# Tuning a minibinder against human glutathione S-transferase omega-2

The target was the enzyme's GST C-terminal domain: DPYERARQKMLLELFCKVPHLTKECLVALRCGRECTNLKAALRQEFSNLEEILEYQNTTFFGGTCISMIDYLLWPWFERLDVYGILDCVSHTPALRLWISAMKWDPTVCALLMDKSIFQGFLNLYF

The starting binder had 81 residues: MSEKERRRAEREKRYKEVPEELRKIGSEPVQKYIDRVEKLIKILEKNFPDDPESMAIIGELNFLVDDLEDFKEFVEELRNQ

The site was largely helical. Target L12, F15, M68, L72 and W76 formed a hydrophobic patch under the binder's third and fourth helices, and a second stretch ran from target L111 to F126.

Nothing here was measured: all structures and outcomes came from computational prediction. Each mutant was compared with the reference, the best design so far. Substituted positions always belong to the binder, and the residues they touch to the target.

## R11M, F48E, E60L

The first mutant changed R to M at position 11, F to E at position 48 and E to L at position 60. R11 had touched target L124 and Y125, F48 had rested against Q8, L12 and M68, and E60 had formed a salt bridge with K23.

The predicted loss was large. No reliable pose emerged, though placing a charge against a hydrophobic patch was one plausible cause.

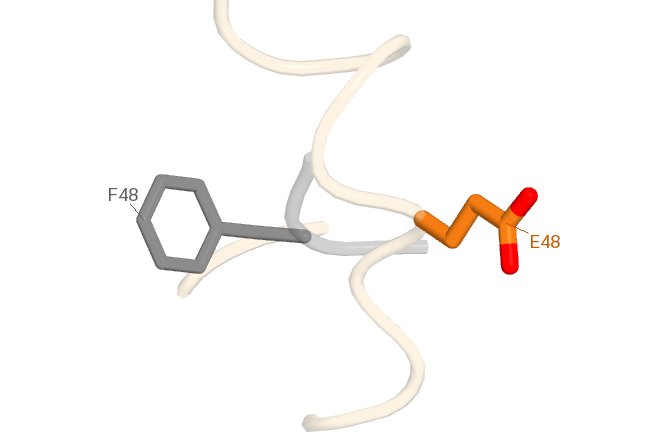
F to E at position 48, with the old side chain gray and the new orange; target residues, otherwise blue, were too distant to draw. Dashes in these pictures mark polar contacts in a single prediction; the discussion ignores those that don't recur across predictions.

## E3L, R14E

Helix 1 received E to L at position 3 and R to E at position 14. E3 had grazed target V27, while R14 had hydrogen-bonded to the N123 backbone near positively charged R30.

The prediction was essentially unchanged, and the reference stayed. Neither new residue held a contact, but binder K4 and R8 reached target F126 and Y125, perhaps compensating.

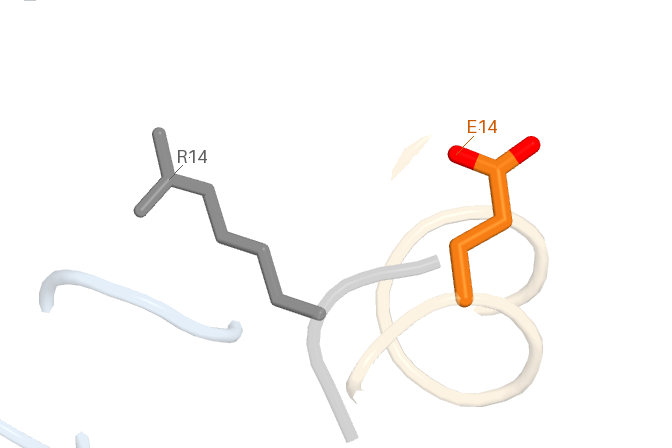
R to E at position 14, with no target residue near enough to draw.

## F63W, L68D

Next came F to W at position 63 and L to D at position 68. F63 had brushed target K23, and L68 had leaned on F121.

The pair was computed to be unfavorable. W63 reached target K23, L26 and F126, but D68 lost contact and the binder shifted. Aspartate was probably a poor partner for an aromatic ring.

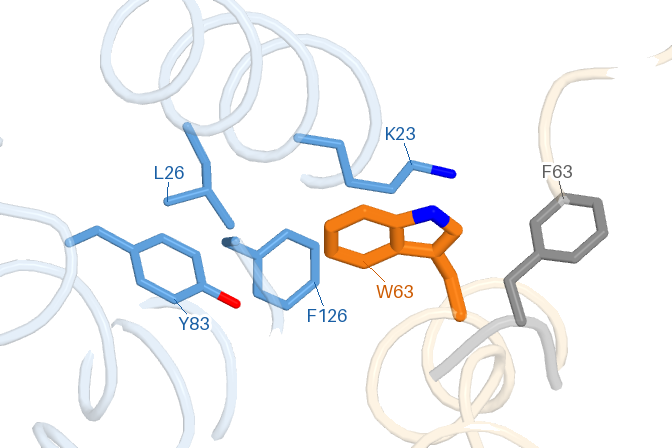
F to W at position 63, with target K23, L26, Y83 and F126.

## R11L, R36K

This mutant combined R to L at position 11 with R to K at position 36. R11 had touched target L124 and Y125, while R36 had bonded to E78 and the L111 backbone.

A slight predicted gain made it the reference. L11 kept target Y125, and K36 hydrogen-bonded to the L112 backbone, suggesting that the E78 salt bridge was dispensable.

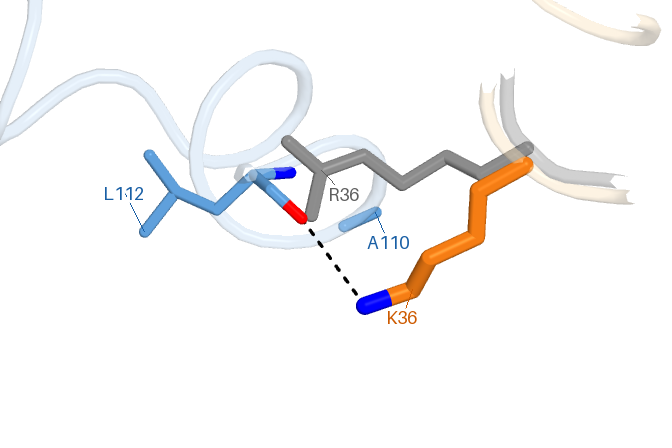
R to K at position 36, with target A110 and L112.

## L11R, I57L, V75I

The substitutions were L to R at position 11, I to L at position 57 and V to I at position 75. L11 had touched target Y125, I57 had met F15, L72 and W76, and V75 had no stable partner.

The set was computed to be favorable and was carried forward. R11 added a hydrogen bond to the target Y125 backbone, L57 additionally reached P19, and I75 remained unengaged. Leucine branches farther from the backbone than isoleucine, which may have suited this pocket.

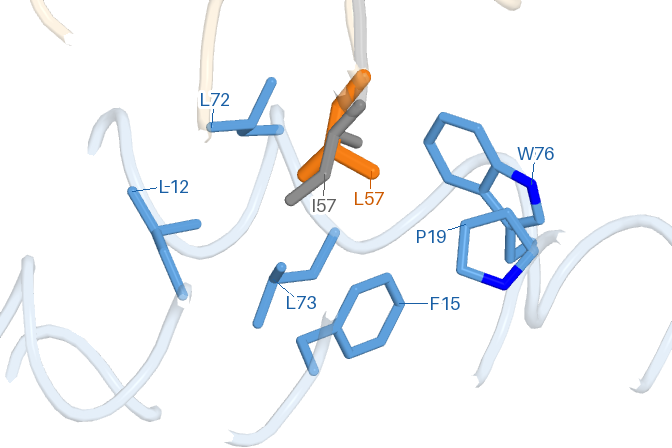
I to L at position 57, with target F15, P19, L72 and W76.

## Y33L, K39W, L64M

Y to L at position 33 came with K to W at position 39 and L to M at position 64. Y33 had covered target M113, D114, I117 and F118, K39 had touched L111, and L64 had touched F118.

A large predicted loss followed. L33 kept only M113, W39 found no partner, and M64 turned to W76 and R79. Uncovering target F118 may have contributed.

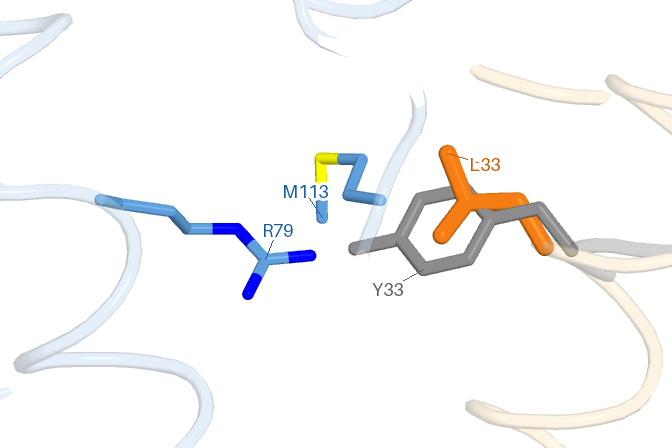
Y to L at position 33, with target R79 and M113.

## K24E, F48K, L57I

Here the changes were K to E at position 24, F to K at position 48 and L to I at position 57. K24 had no lasting contact, F48 had lain against target M68, I69 and L72, and L57 had occupied the F15 pocket.

The result was a predicted loss. Neither E24 nor K48 engaged the target, and I57 gave up P19, so thinner hydrophobic packing was the likely cost.

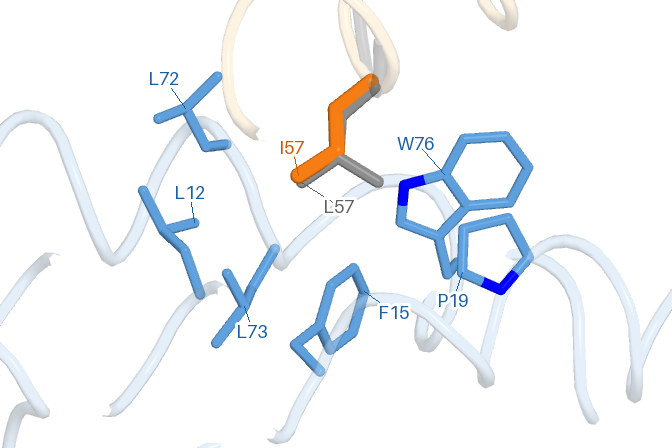
L to I at position 57, with target F15, P19, L72 and W76.

## R11K, L57A

This mutant paired R to K at position 11 with L to A at position 57. R11 had bonded to target Y125, and L57 had touched F15, P19, L72 and W76.

Together they were computed to be unfavorable. K11 stayed against Y125 without the hydrogen bond, while A57 reached only L72. Alanine was probably too small for the pocket.

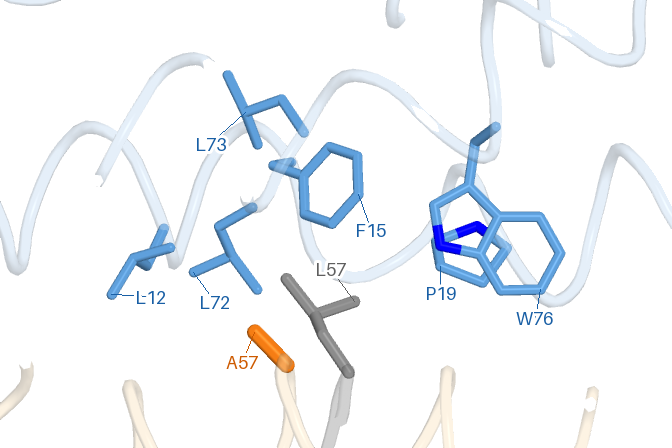
L to A at position 57, with target F15, P19, L72 and W76.

## R23Y, E53K, D67Y

R to Y at position 23 joined E to K at position 53 and D to Y at position 67. R23 had been unengaged, E53 had paired with target K9 beside like-charged E13, and D67 had touched F121.

The combination was computed to be strongly unfavorable. Y23 stayed free, K53 paired with E13, and Y67 added Y125. These contacts did not explain the loss, although binder R11 and R14 lost backbone bonds to target Y125 and F126.

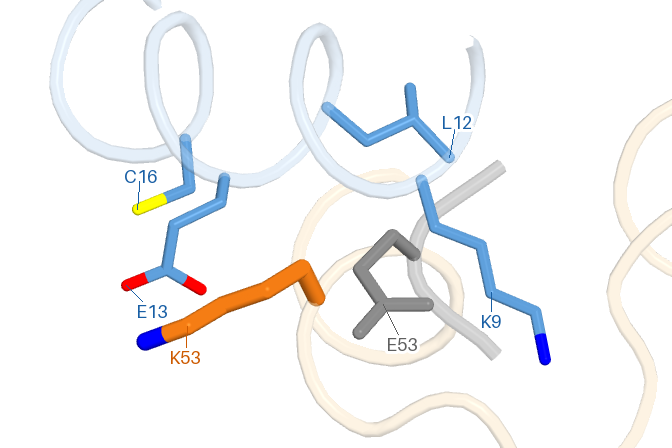
E to K at position 53, with target K9, L12, E13 and C16.

## R11K, F48K

R to K at position 11 was now combined with F to K at position 48. The old residues had engaged target Y125 and the M68 patch, respectively.

The predicted loss was slight. K11 lost the hydrogen bond and K48 made no stable contact. Binder L44 reached target M68 and binder D50 paired with target R5, possibly softening the effect.

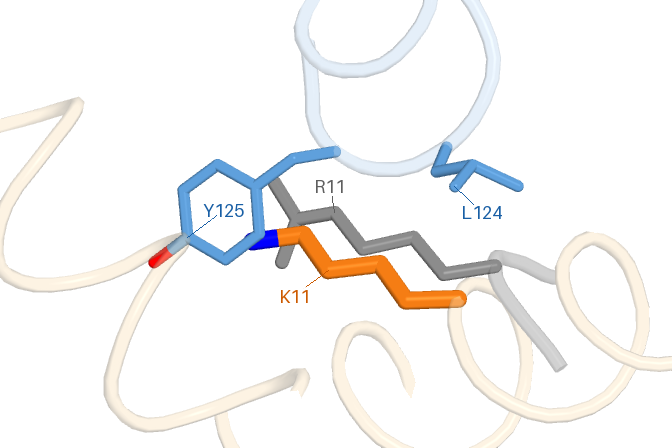
R to K at position 11, with target L124 and Y125.

## I58Y, L64M, F74V

Helix 4 took I to Y at position 58, L to M at position 64 and F to V at position 74. I58 had grazed target L72, L64 had touched F118, and F74 had touched Y125.

This brought a predicted loss. The binder shifted, Y58 and V74 lacked partners, and M64 again left F118 for W76 and R79, hinting that flexible methionine held this spot poorly.

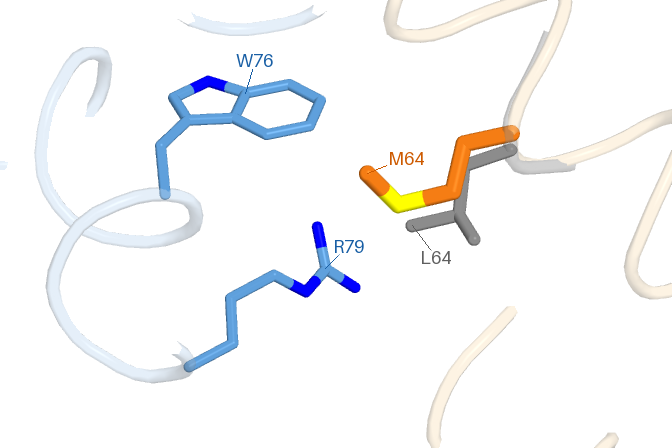
L to M at position 64, with target W76 and R79.

## K36E, F48K, F71Y

The mutant carried K to E at position 36, F to K at position 48 and F to Y at position 71. K36 had skimmed target A110 to L112, F48 had covered the M68 patch, and F71 had met G120, F121, L124 and Y125.

The computed result was a large loss. E36 lay against A110 and L111, K48 disengaged, and Y71 lost Y125. Because K48 had appeared in milder losses, the charge reversal or the added hydroxyl probably contributed.

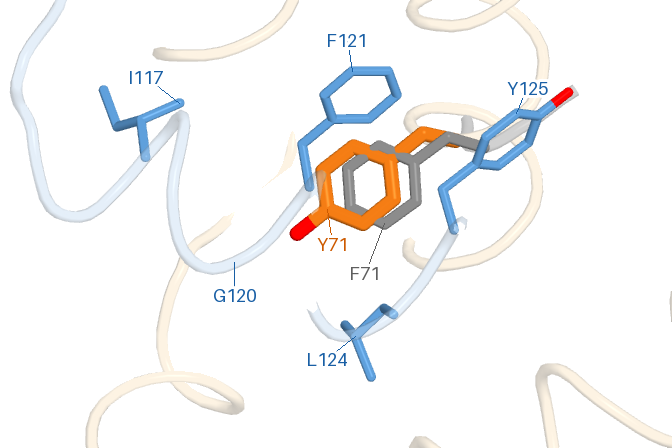
F to Y at position 71, with target G120, F121, L124 and Y125.

## R7K, S54A

R to K at position 7 accompanied S to A at position 54. R7 had no stable partner, and S54 had lightly touched target L12 and L72.

A predicted gain made this the new reference. The contacts were unchanged and offered no explanation, though alanine generally favors helices more than serine does.

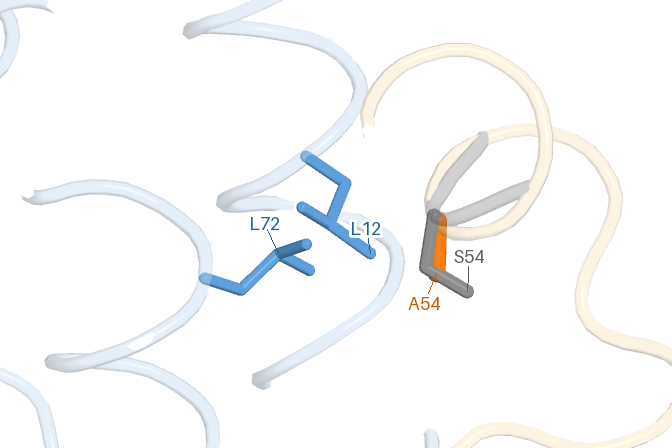
S to A at position 54, with target L12 and L72.

## D51Q, D70Y, F71L

The changes were D to Q at position 51, D to Y at position 70 and F to L at position 71. D51 had brushed target L12, D70 had touched Y125, and F71 had spanned G120, F121, L124 and Y125.

The mutant was computed to be unfavorable. Q51 hydrogen-bonded to Q8 and Y70 kept Y125, but L71 retained only F121 and Y125. Leucine may have covered this surface less well than a ring.

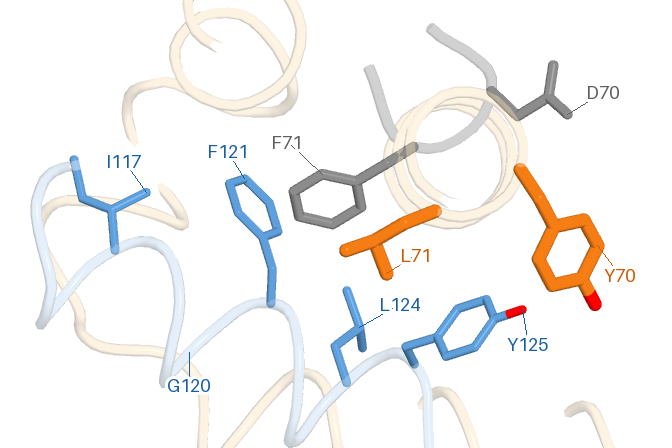
F to L at position 71 and D to Y at position 70, with target G120, F121, L124 and Y125.

## Y33I, I43L, D51E

Y to I at position 33 came with I to L at position 43 and D to E at position 51. Y33 had touched target M113, I117 and F118, I43 had met M68, and D51 had grazed L12.

All were carried forward on a predicted gain. I33 and L43 kept those partners, while E51 had none. Binder I25, E53 and L64 gained target I117, K9 and F121, respectively, suggesting a better overall fit.

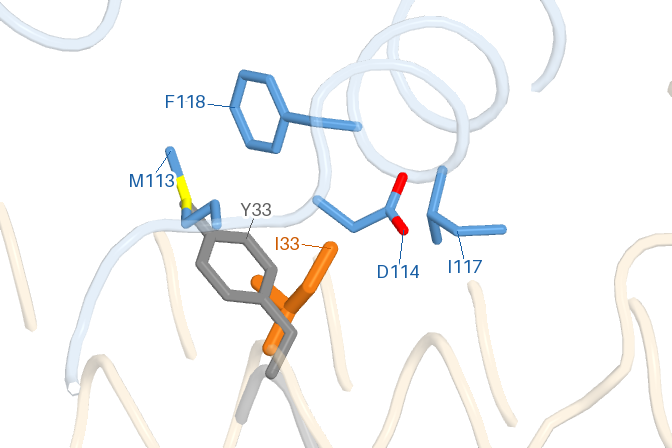
Y to I at position 33, with target M113, D114, I117 and F118.

## G26P, P29G, V37M

This mutant changed G to P at position 26, P to G at position 29 and V to M at position 37. G26 had been unengaged, P29 had rested on target I117, and V37 had skimmed M113.

The computed effect was neutral, so the reference stood. P26 took over I117 as G29 loosened, apparently an even trade, and M37 only brushed R79.

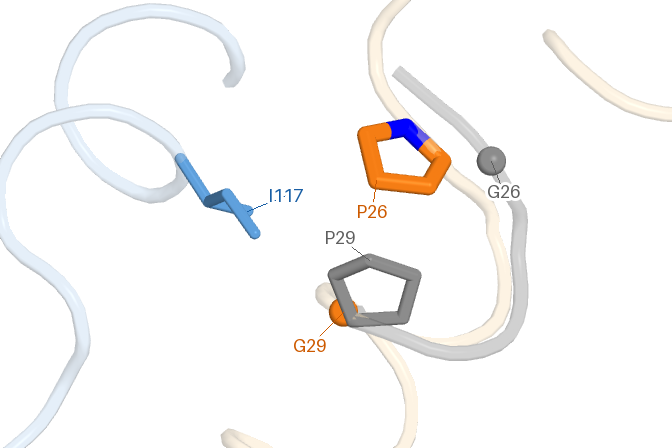
P to G at position 29 and G to P at position 26, with target I117.

## The resulting design

The best design showed a large predicted gain over the start, with a confidently modelled interface. It carried K7, I33, K36, L43, E51, A54, L57 and I75: MSEKERKRAEREKRYKEVPEELRKIGSEPVQKIIDKVEKLIKLLEKNFPDEPEAMALIGELNFLVDDLEDFKEFIEELRNQ

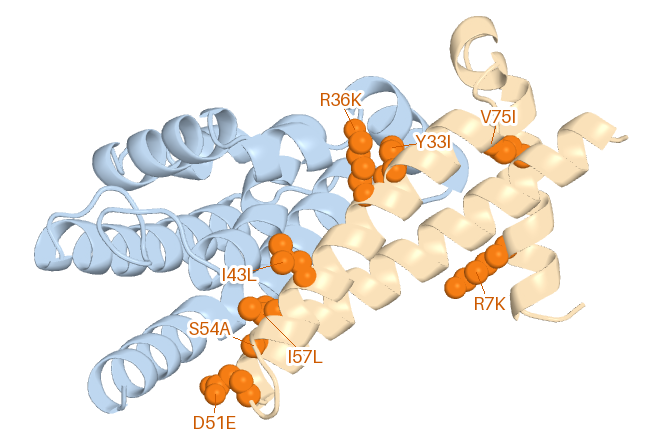
The final complex, with the target pale blue, the binder pale orange and side chains changed from the start as orange spheres.

## What this target wants

The predictions favored hydrophobic coverage of both parts of the site, although grouped substitutions left individual contributions uncertain. On one side, they favored an aromatic binder F48 against target M68 and L72, and leucine at position 57 among target F15, P19 and W76. On the other, they favored branched binder I33 and L64 around target F118, with binder L68 and the ring of F71 against target F121.

At the edges, the favored binder residues were polar: R11 and K36 donated hydrogen bonds to the target backbone, and E53 paired with target K9. The predictions disfavored mutants that put charges at binder positions 48 or 68, reversed those at 36 or 53, shrank 57, placed methionine at 64 or replaced F71.